Engineer: The site on IprA, a winged helix-turn-helix protein from Gammaproteobacteria, mixes hydrophobic side chains with polar groups and positive charges. An antibody has to cover the oily parts without burying the polar ones unpaired.

The target sequence is: MSYHTAYLFYRDALVVQQRTYAVIRNHLQEMGQLPEETRMRVSILDYIQERTYLSRSSVLNVLSALKSGNYIAFKRGGYLTGVNKLPERL

The starting antibody Fv is: VH: QVQLVQSGAEVKKPGSSVKVSCKASGGTFNNYAINWVRQAPGQGLEWMGGIIILLGLENYAQKFQGRVTITADKSTSTAYMELSSLRSEDTAVYYCARDVYDIDDDGKYKEVWGQGTTVTVSS VL: QSVLTQPPSASGTPGQRVTISCSGSSSNIGVMGVNWYQQLPGTAPKLLIYDDDDRASGVPDRFSGSKSGTSASLAISGLQSEDEADYYCAASDSSGASQVFGGGIKLTVL

Predicted structure:
């Protein structure tokens, strides 16, 4: 793999990561504004997958990182209970 | 199983800096925050900050803003906390911690804490 | 003063139920989930409860958590001598992804 080809793969991966995060962040912000009763009827994962084309693994990786960083809270089963101010960009 | 092993105890003079390491083993490193919590003798727990490598994010408690730097080295699975301009009130045990959780594996959530690193600041 | 307020001490006898409280505000406990930690003398803290009422892996069901408004509680039923420890509540605040701890409470088992 040439230097230019390796650079292009690296740049494209960063763009995909930023788009994936932005999509998930926007849906988390939307979901966070729903009444608690509504939020408890659908898991974060299901909510995002029903509204996007993102893979399960892509969504889970970001959700795990956000949970671990105290940006979101959820109950056993993945039901959203809290959303802090989410980072605008990675 | 996930383990966090911290660097050894340090004795420092006021005005100097200390850098404590926290090496993770037995699991993925990048997807989780490493948090730093300290405890002065006879006192409670105090969160200092944390880093999430996957997201490229660092957060610091307001009290430590400007004095603490938290970094990570993916190649060695090691996080670092550096505290500068040390004072006697920085004498404490410093802990690193991370969670152990697979969102698909409900009921397996726990946290792993390092053994603690004693930093003593005295003239 | 801690952002999260806990009484400095509590006590109970073996077999009893004890409840440990934690008070916060609408910017922390009122928004984000509360964690509870046990710290035995000379050891690192151990997570007992996360997100108000979910038990961490390996934690006995005699430990339970609850939250009402800006106050949270940890209940320990069937109190045992090994439960003698310091207990901390913790939460994130709404201004960012920072964490705050309560001042801690020393539980004595008589």
């Amino acid at each position: 793999m040439s230097y230019h080809t390796a650079y292009l793969f690296y740049r494209d991966a960063l763009v995909v990561q930023q788009r994936t995060y932005a999509v998930i962040r926007n849906h988390l912000q939307e979901m966070g504004q729903l009444p608690e009763e509504t939020r408890m009827r659908v898991s974060i994962l299901d909510y995002i997958q029903e509204r996007t084309y993102l893979s399960r693994s892509s969504v889970l990786n970001v959700l795990s990182a956000l949970k671990s960083g105290n940006y979101i809270a959820f109950k056993r089963g993945g039901y959203l209970t809290g959303v802090n101010k989410l980072p605008e960009r990675l | 199983q996930v383990q966090l092993v911290q660097s050894g105890a340090e004795v420092k003079k006021p005005g100097s800096s200390v850098k404590v390491s926290c090496k993770a083993s037995g699991g993925t490193f990048n997807n989780y925050a490493i948090n730093w919590v300290r405890q002065a003798p006879g006192q409670g727990l105090e969160w200092m900050g944390g880093i999430i490598i996957l997201l490229g994010l660092e957060n610091y408690a307001q009290k430590f803003q400007g004095r603490v730097t938290i970094t990570a080295d993916k190649s060695t699975s090691t996080a670092y906390m550096e505290l500068s301009s040390l004072r006697s009130e920085d004498t404490a045990v410093y802990y690193c911690a991370r969670d152990v959780y697979d969102i698909d594996d409900d009921g397996k959530y726990k946290e792993v804490w390092g053994q603690g690193t004693t930093v003593t600041v005295s003239s | 003063q801690s952002v999260l307020t806990q009484p400095p001490s509590a006590s109970g006898t073996p077999g009893q139920r004890v409840t440990i409280s934690c008070s916060g505000s609408s910017s922390n406990i009122g928004v984000m989930g509360v964690n509870w930690y046990q710290q035995l003398p000379g050891t690192a803290p151990k997570l007992l409860i996360y997100d108000d009422d979910d038990r961490a892996s390996g934690v006995p069901d005699r430990f339970s958590g609850s939250k009402s408004g800006t106050s949270a509680s940890l209940a320990i039923s069937g109190l045992q001598s090994e439960d003698e420890a310091d207990y901390y509540c913790a939460a994130s605040d709404s201004s960012g992804a920072s964490q705050v701890f309560g001042g801690g409470i020393k539980l004595t088992v008589l």

Analyst: Every structure and outcome here comes from prediction, and none from measurement. H: and L: mark the antibody's heavy and light chains, while unprefixed residues belong to the target. Numbering is sequential along each chain. Each variant is compared with the working design, the best one so far.

Engineer: What comes of H:aspartate 104 to asparagine with L:serine 94 to alanine? The aspartate in CDR-H3 forms a salt bridge with Arg56, and the serine in CDR-L3 grazes Asn84 and Lys85.

Analyst: The pair is predicted to be tolerated, without benefit, and is not kept. H:Asn104 has no stable partner, while L:Ala94 rests against Asn84 and makes a backbone hydrogen bond to it. Perhaps the salt bridge matters little, or new contacts offset its loss.

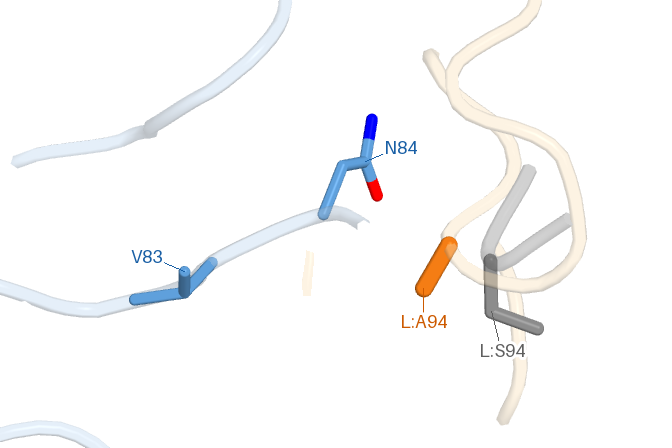
L:serine 94 to alanine beside Val83 and Asn84, with the old side chain gray, the new one orange and target residues blue. Dashes in these pictures mark polar contacts in a single prediction; the text counts only contacts that most of the models share.

Engineer: And H:aspartate 99 to glycine with H:lysine 110 to aspartate, both in CDR-H3? The first hydrogen-bonds to Ser68, and the second has no lasting target contact.

Analyst: Affinity is expected to stay about level, so the working design stands. H:Gly99 only brushes Ser68, but H:Asn35 bonds to that serine's backbone and H:Tyr109 meets Lys67, which may compensate.

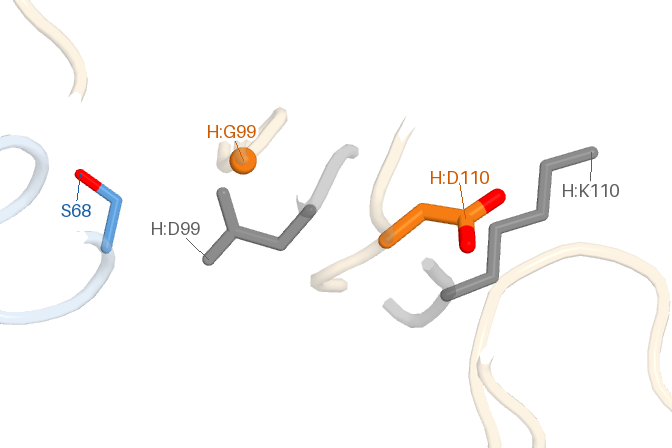
H:aspartate 99 to glycine and H:lysine 110 to aspartate, with Ser68.

Engineer: What about H:leucine 57 to isoleucine with H:aspartate 106 to isoleucine? The CDR-H2 leucine lies against Tyr71 and Pro87. The CDR-H3 aspartate touches Arg76 and bonds to the Gly77 backbone.

Analyst: The calculation neither favors nor disfavors them, and they are dropped. H:Ile57 keeps both neighbors, as a similar hydrophobic residue might, while H:Ile106 meets Phe74 and H:Tyr101 loses it.

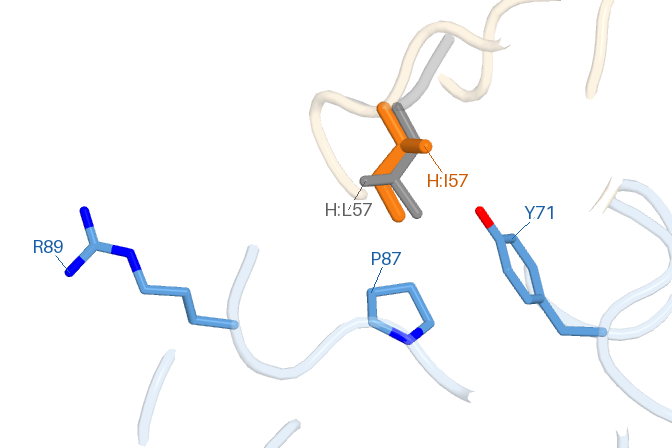
H:leucine 57 to isoleucine near Tyr71, Pro87 and Arg89.

Engineer: How does H:aspartate 104 to glutamate fare, lengthening the partner of Arg56?

Analyst: It is predicted to be tolerated but no better, so aspartate stays. Glutamate retains the salt bridge and lies along the arginine, whose flexibility probably absorbs the extra methylene.

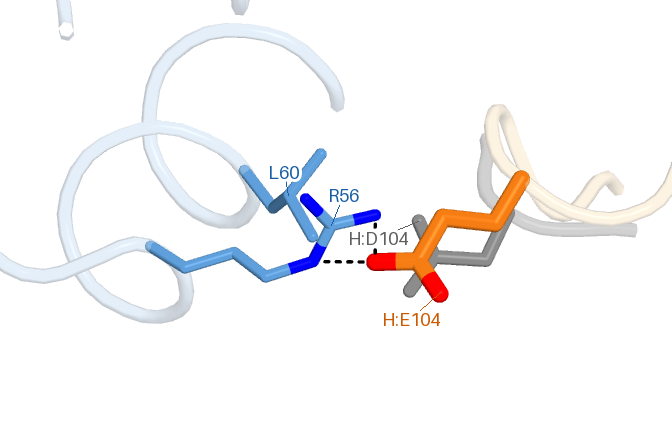
H:aspartate 104 to glutamate near Arg56 and Leu60.

Engineer: How about H:leucine 55 to isoleucine with H:isoleucine 103 to valine? The CDR-H2 leucine contacts Ala65, Leu66 and Leu90, and the CDR-H3 isoleucine contacts Leu60, Leu63 and Phe74.

Analyst: This variant is strongly disfavored by the calculation, and no reliable binding arrangement emerges. Moving a branch and removing a carbon may spoil the fit to two hydrophobic patches, though the effects cannot be separated.

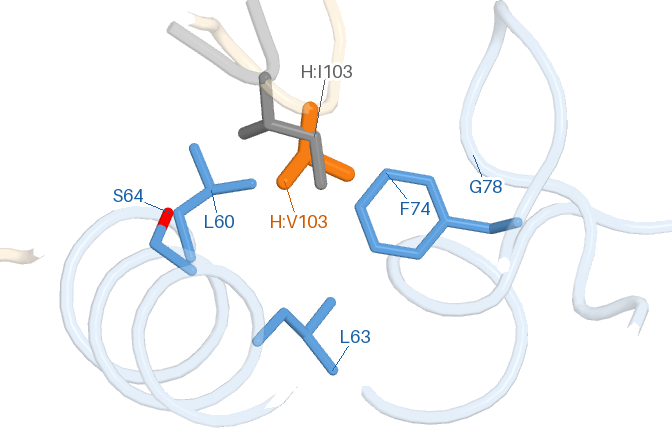
H:isoleucine 103 to valine among Leu60, Leu63 and Phe74.

Engineer: And H:aspartate 106 to glutamine, replacing the acid that meets Arg76 and the Gly77 backbone with a neutral amide?

Analyst: Predicted affinity hardly moves, and the edit is not adopted. H:Gln106 still leans on Arg76 but lacks the Gly77 bond, suggesting that neither the charge nor that bond is essential.

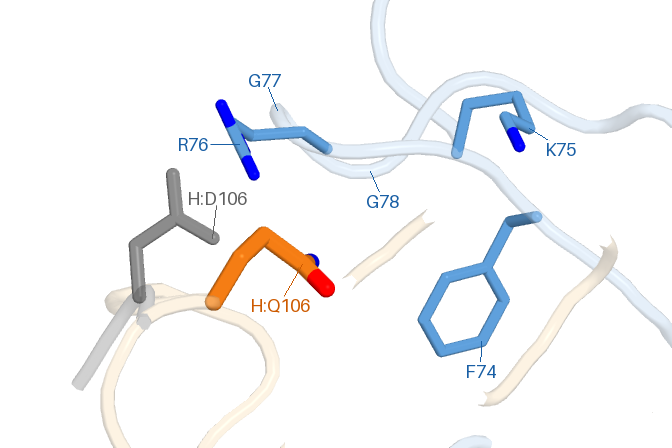
H:aspartate 106 to glutamine near Phe74, Arg76 and Gly77.

Engineer: What happens with H:isoleucine 52 to tyrosine? That CDR-H2 residue sits against Ala65, Gly69 and Tyr71.

Analyst: It is expected to reduce affinity sharply. The antibody cannot be placed with confidence, so I can only infer that the ring is too large to sit so near the target helix.

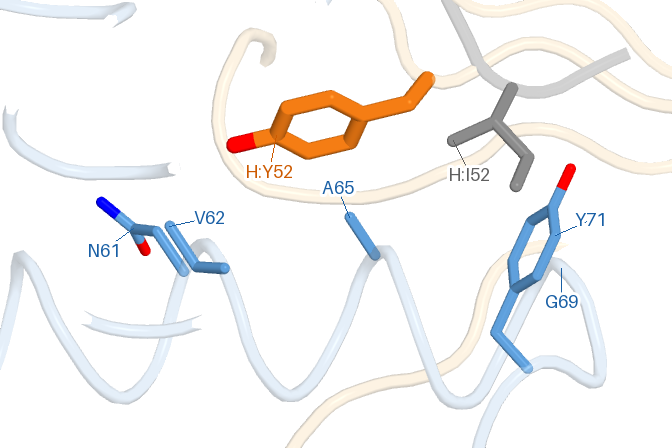
H:isoleucine 52 to tyrosine near Ala65, Gly69 and Tyr71.

Engineer: Consider H:alanine 33 to lysine with L:glycine 96 to alanine. The CDR-H1 alanine touches Ser68 and makes a backbone hydrogen bond to it, while the CDR-L3 glycine skims Asn84.

Analyst: Together they are predicted to be severely damaging, with no dependable complex to inspect. A long, charged lysine may not fit beside Ser68, or the light-chain loop may need glycine's backbone freedom. Either edit could be responsible.

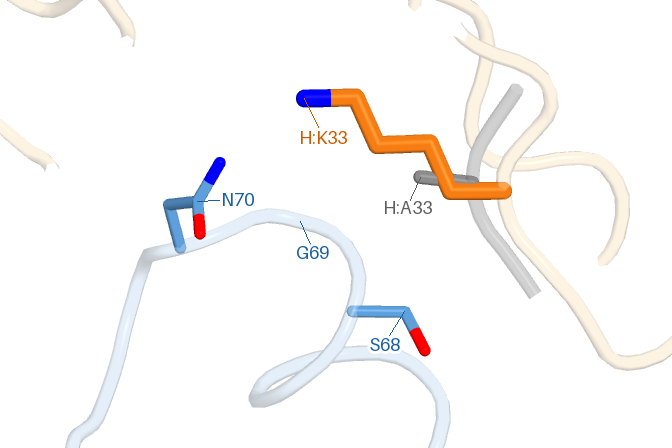
H:alanine 33 to lysine near Ser68, Gly69 and Asn70.

Engineer: What of H:alanine 33 to valine, at that same Ser68 contact, with L:valine 31 to threonine? The CDR-L1 valine lightly touches Thr81 and Gly82.

Analyst: This pair is favored by the calculation and becomes the working design. H:Val33 covers both Ser68 and Gly69, though without the backbone bond, and L:Thr31 remains a marginal contact. H:Tyr101 gains a backbone hydrogen bond to Ser68 as H:Asp99 loses its bond there, and H:Tyr109 bonds to the Lys67 backbone. A compact hydrophobic group may fill space at the helix end, but neither edit is tested alone.

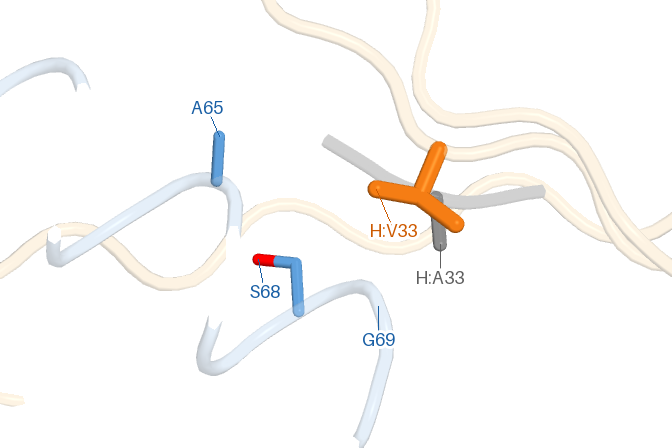
H:alanine 33 to valine near Ala65, Ser68 and Gly69.

Engineer: How does L:serine 94 to tyrosine compare? The serine has only glancing contact with Asn84 and Lys85.

Analyst: It is expected to reduce affinity greatly, so serine stays. The tyrosine lies against Asn84, but the new hydrogen bonds from H:Tyr101 and H:Tyr109 disappear, as does a salt bridge from H:Asp106 to Arg76. Since alanine is tolerated here in a paired edit, bulk may be the problem, nudging the heavy chain out of position.

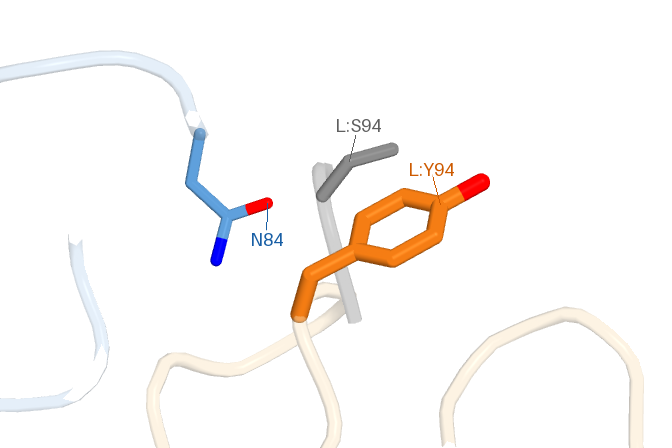
L:serine 94 to tyrosine beside Asn84.

Engineer: And H:isoleucine 103 to serine? In the working design, the isoleucine rests on Leu60 and Phe74.

Analyst: The calculation disfavors it. H:Ser103 holds no lasting contact, and nearby H:Tyr101 loses its contact with Lys67 and its bond to Ser68. A small polar side chain probably leaves this hydrophobic patch uncovered.

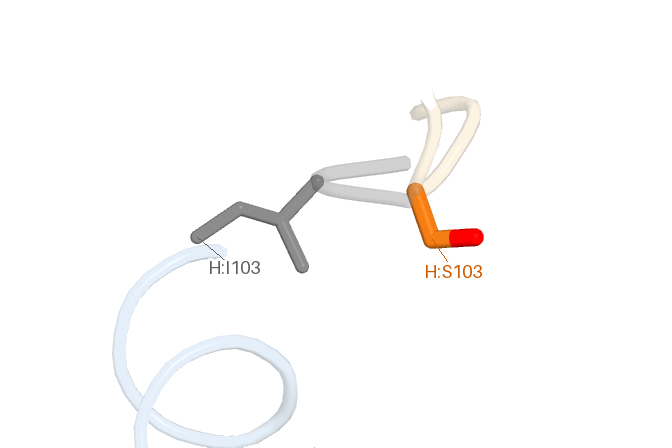
H:isoleucine 103 to serine, with the old antibody laid onto the new pose and no target residue close enough to draw.

Engineer: What does H:leucine 55 to valine do? The leucine now touches Leu66 and Leu90.

Analyst: It is predicted to be highly damaging, and the antibody finds no convincing placement. Valine is shorter and, like the earlier isoleucine, branches next to the backbone. The position may need leucine's reach, with the branch farther out.

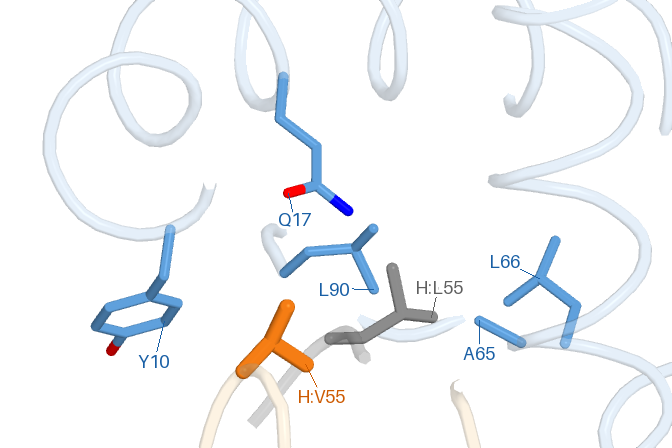
H:leucine 55 to valine near Ala65, Leu66 and Leu90.

Engineer: And H:leucine 55 to phenylalanine, presenting a ring to Leu66 and Leu90?

Analyst: That is expected to reduce affinity too, though less severely, and leucine stays. The ring reaches Tyr21, Ala65, Leu66, Pro87 and Leu90, but H:Ile52 loses Ala65 and H:Leu54 loses Asn61. It may gain its contacts by displacing its neighbors, so touching more of the target need not mean a better fit.

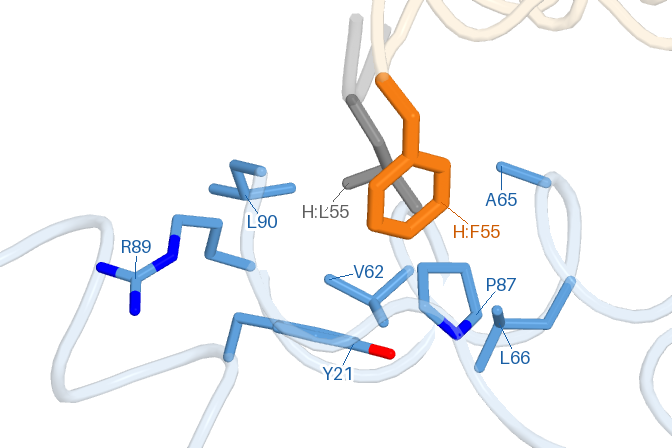
H:leucine 55 to phenylalanine among Tyr21, Ala65, Leu66, Pro87 and Leu90.

Engineer: Take H:leucine 54 to isoleucine with H:tyrosine 101 to arginine. The CDR-H2 leucine meets Asn61 and makes a backbone hydrogen bond to Gln17. The CDR-H3 tyrosine lies against Lys67 and Phe74, with its backbone bond to Ser68.

Analyst: The calculation heavily disfavors the pair and yields no trustworthy arrangement. Arginine would put a positive charge beside Lys67 in place of an aromatic ring, and isoleucine's branching might crowd CDR-H2. Both are plausible causes, and this variant does not distinguish them.

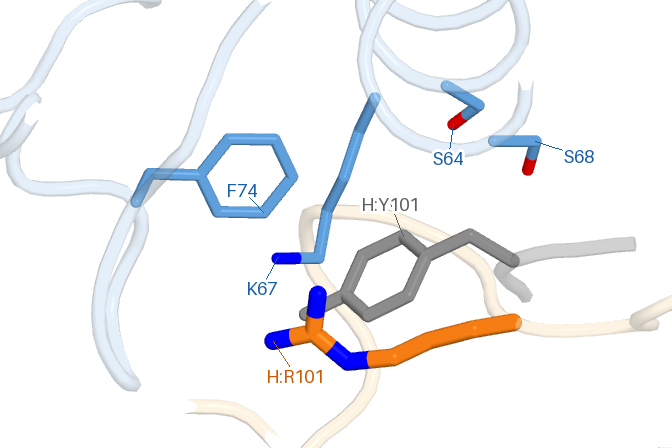
H:tyrosine 101 to arginine near Ser64, Lys67, Ser68 and Phe74.

Engineer: What about H:leucine 54 to methionine, at the same contacts with Gln17 and Asn61?

Analyst: It is predicted to be advantageous and joins the working design. H:Met54 keeps both interactions, while L:Ser92 gains a bond to the Asn70 backbone and H:Leu55 loses Leu66. A flexible, unbranched chain may settle more easily against the helix, although the contacts give no clear explanation.

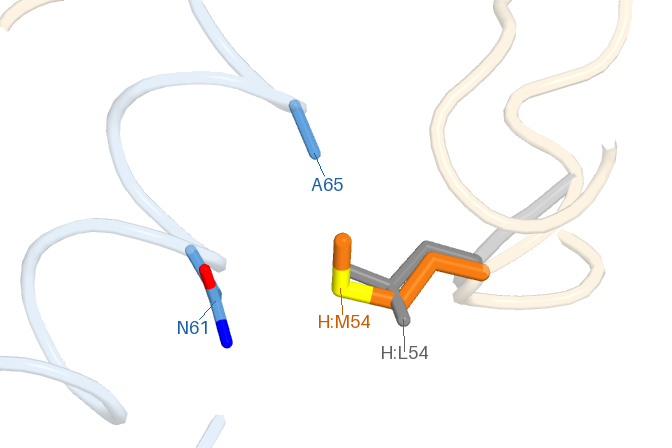
H:leucine 54 to methionine near Asn61 and Ala65.

Engineer: And H:glutamate 111 to glutamine? This CDR-H3 residue has no persistent contact with the target.

Analyst: It is expected to enhance affinity and is carried forward. Glutamine has no regular partner either, yet CDR-H2 rearranges its contacts. H:Met54 gains Val62, H:Leu55 gains Tyr21 and the H:Gly56 backbone bonds to Arg89, while H:Ile52 leaves Ala65, Leu66 and Gly69. Removing the charge may act indirectly through loop shape, but the contacts do not show how.

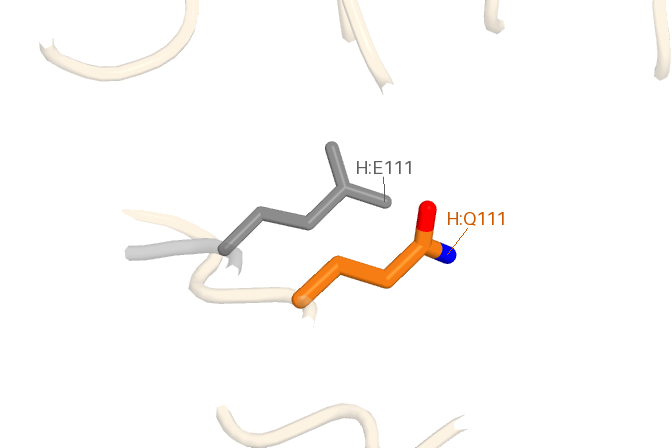
H:glutamate 111 to glutamine, with no target residue close enough to draw.

Engineer: On this background, what comes of H:aspartate 104 to glutamate? The aspartate still pairs with Arg56.

Analyst: Again it is predicted to be tolerated without gain, so aspartate remains. H:Glu104 keeps the salt bridge and also reaches Leu60, suggesting that the length of this acid matters little.

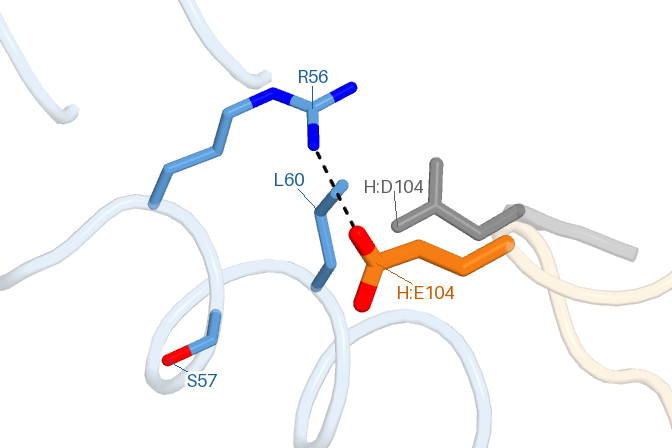
H:aspartate 104 to glutamate near Arg56, Ser57 and Leu60.

Engineer: Which design ranks highest overall?

Analyst: It carries H:alanine 33 to valine, L:valine 31 to threonine, H:leucine 54 to methionine and H:glutamate 111 to glutamine. The calculation strongly favors it over the start, with moderate confidence in the predicted interface.

Its sequence is: VH: QVQLVQSGAEVKKPGSSVKVSCKASGGTFNNYVINWVRQAPGQGLEWMGGIIIMLGLENYAQKFQGRVTITADKSTSTAYMELSSLRSEDTAVYYCARDVYDIDDDGKYKQVWGQGTTVTVSS VL: QSVLTQPPSASGTPGQRVTISCSGSSSNIGTMGVNWYQQLPGTAPKLLIYDDDDRASGVPDRFSGSKSGTSASLAISGLQSEDEADYYCAASDSSGASQVFGGGIKLTVL

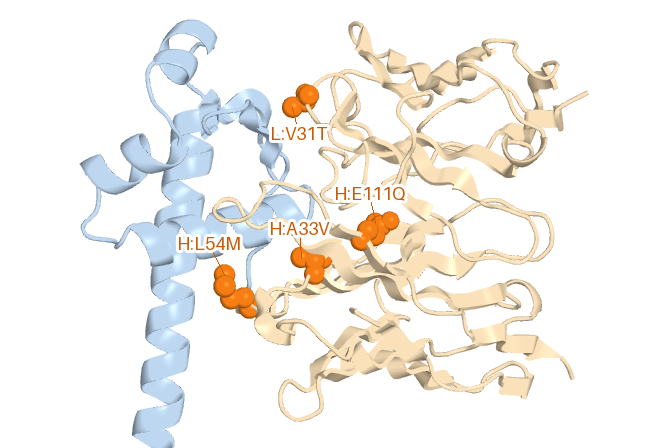
The whole final complex, with the target pale blue, the antibody pale orange and side chains that differ from the start as orange spheres.

Engineer: So what does this target want from a binder?

Analyst: The predictions favor closely fitted hydrophobic side chains along the helix from Leu60 to Gly69 and the surface beside it. That means a compact residue such as H:Val33 over Ser68 and Gly69, H:Ile52 against Tyr71, flexible H:Met54 on Asn61 and Val62, and H:Leu55 by Tyr21. In CDR-H3, H:Ile103 covers Leu60, Leu63 and Phe74, while aromatic H:Tyr101 spans Lys67 and Phe74. L:Met32 extends the cover onto the target's strands, though no variant tests it.

Around these, H:Asp104, H:Glu58 and L:Asp51 pair with Arg56, Arg89 and Lys67. The acids H:Asp99, H:Asp104 and H:Asp106 appear replaceable, and neutral H:Gln111 is preferred to glutamate. The predictions argue against tyrosine in place of H:Ile52 or L:Ser94, a shorter or aromatic replacement for H:Leu55, and a small polar one for H:Ile103. Positive charges in place of H:Val33 or H:Tyr101 are also suspect, though that evidence comes only from paired edits.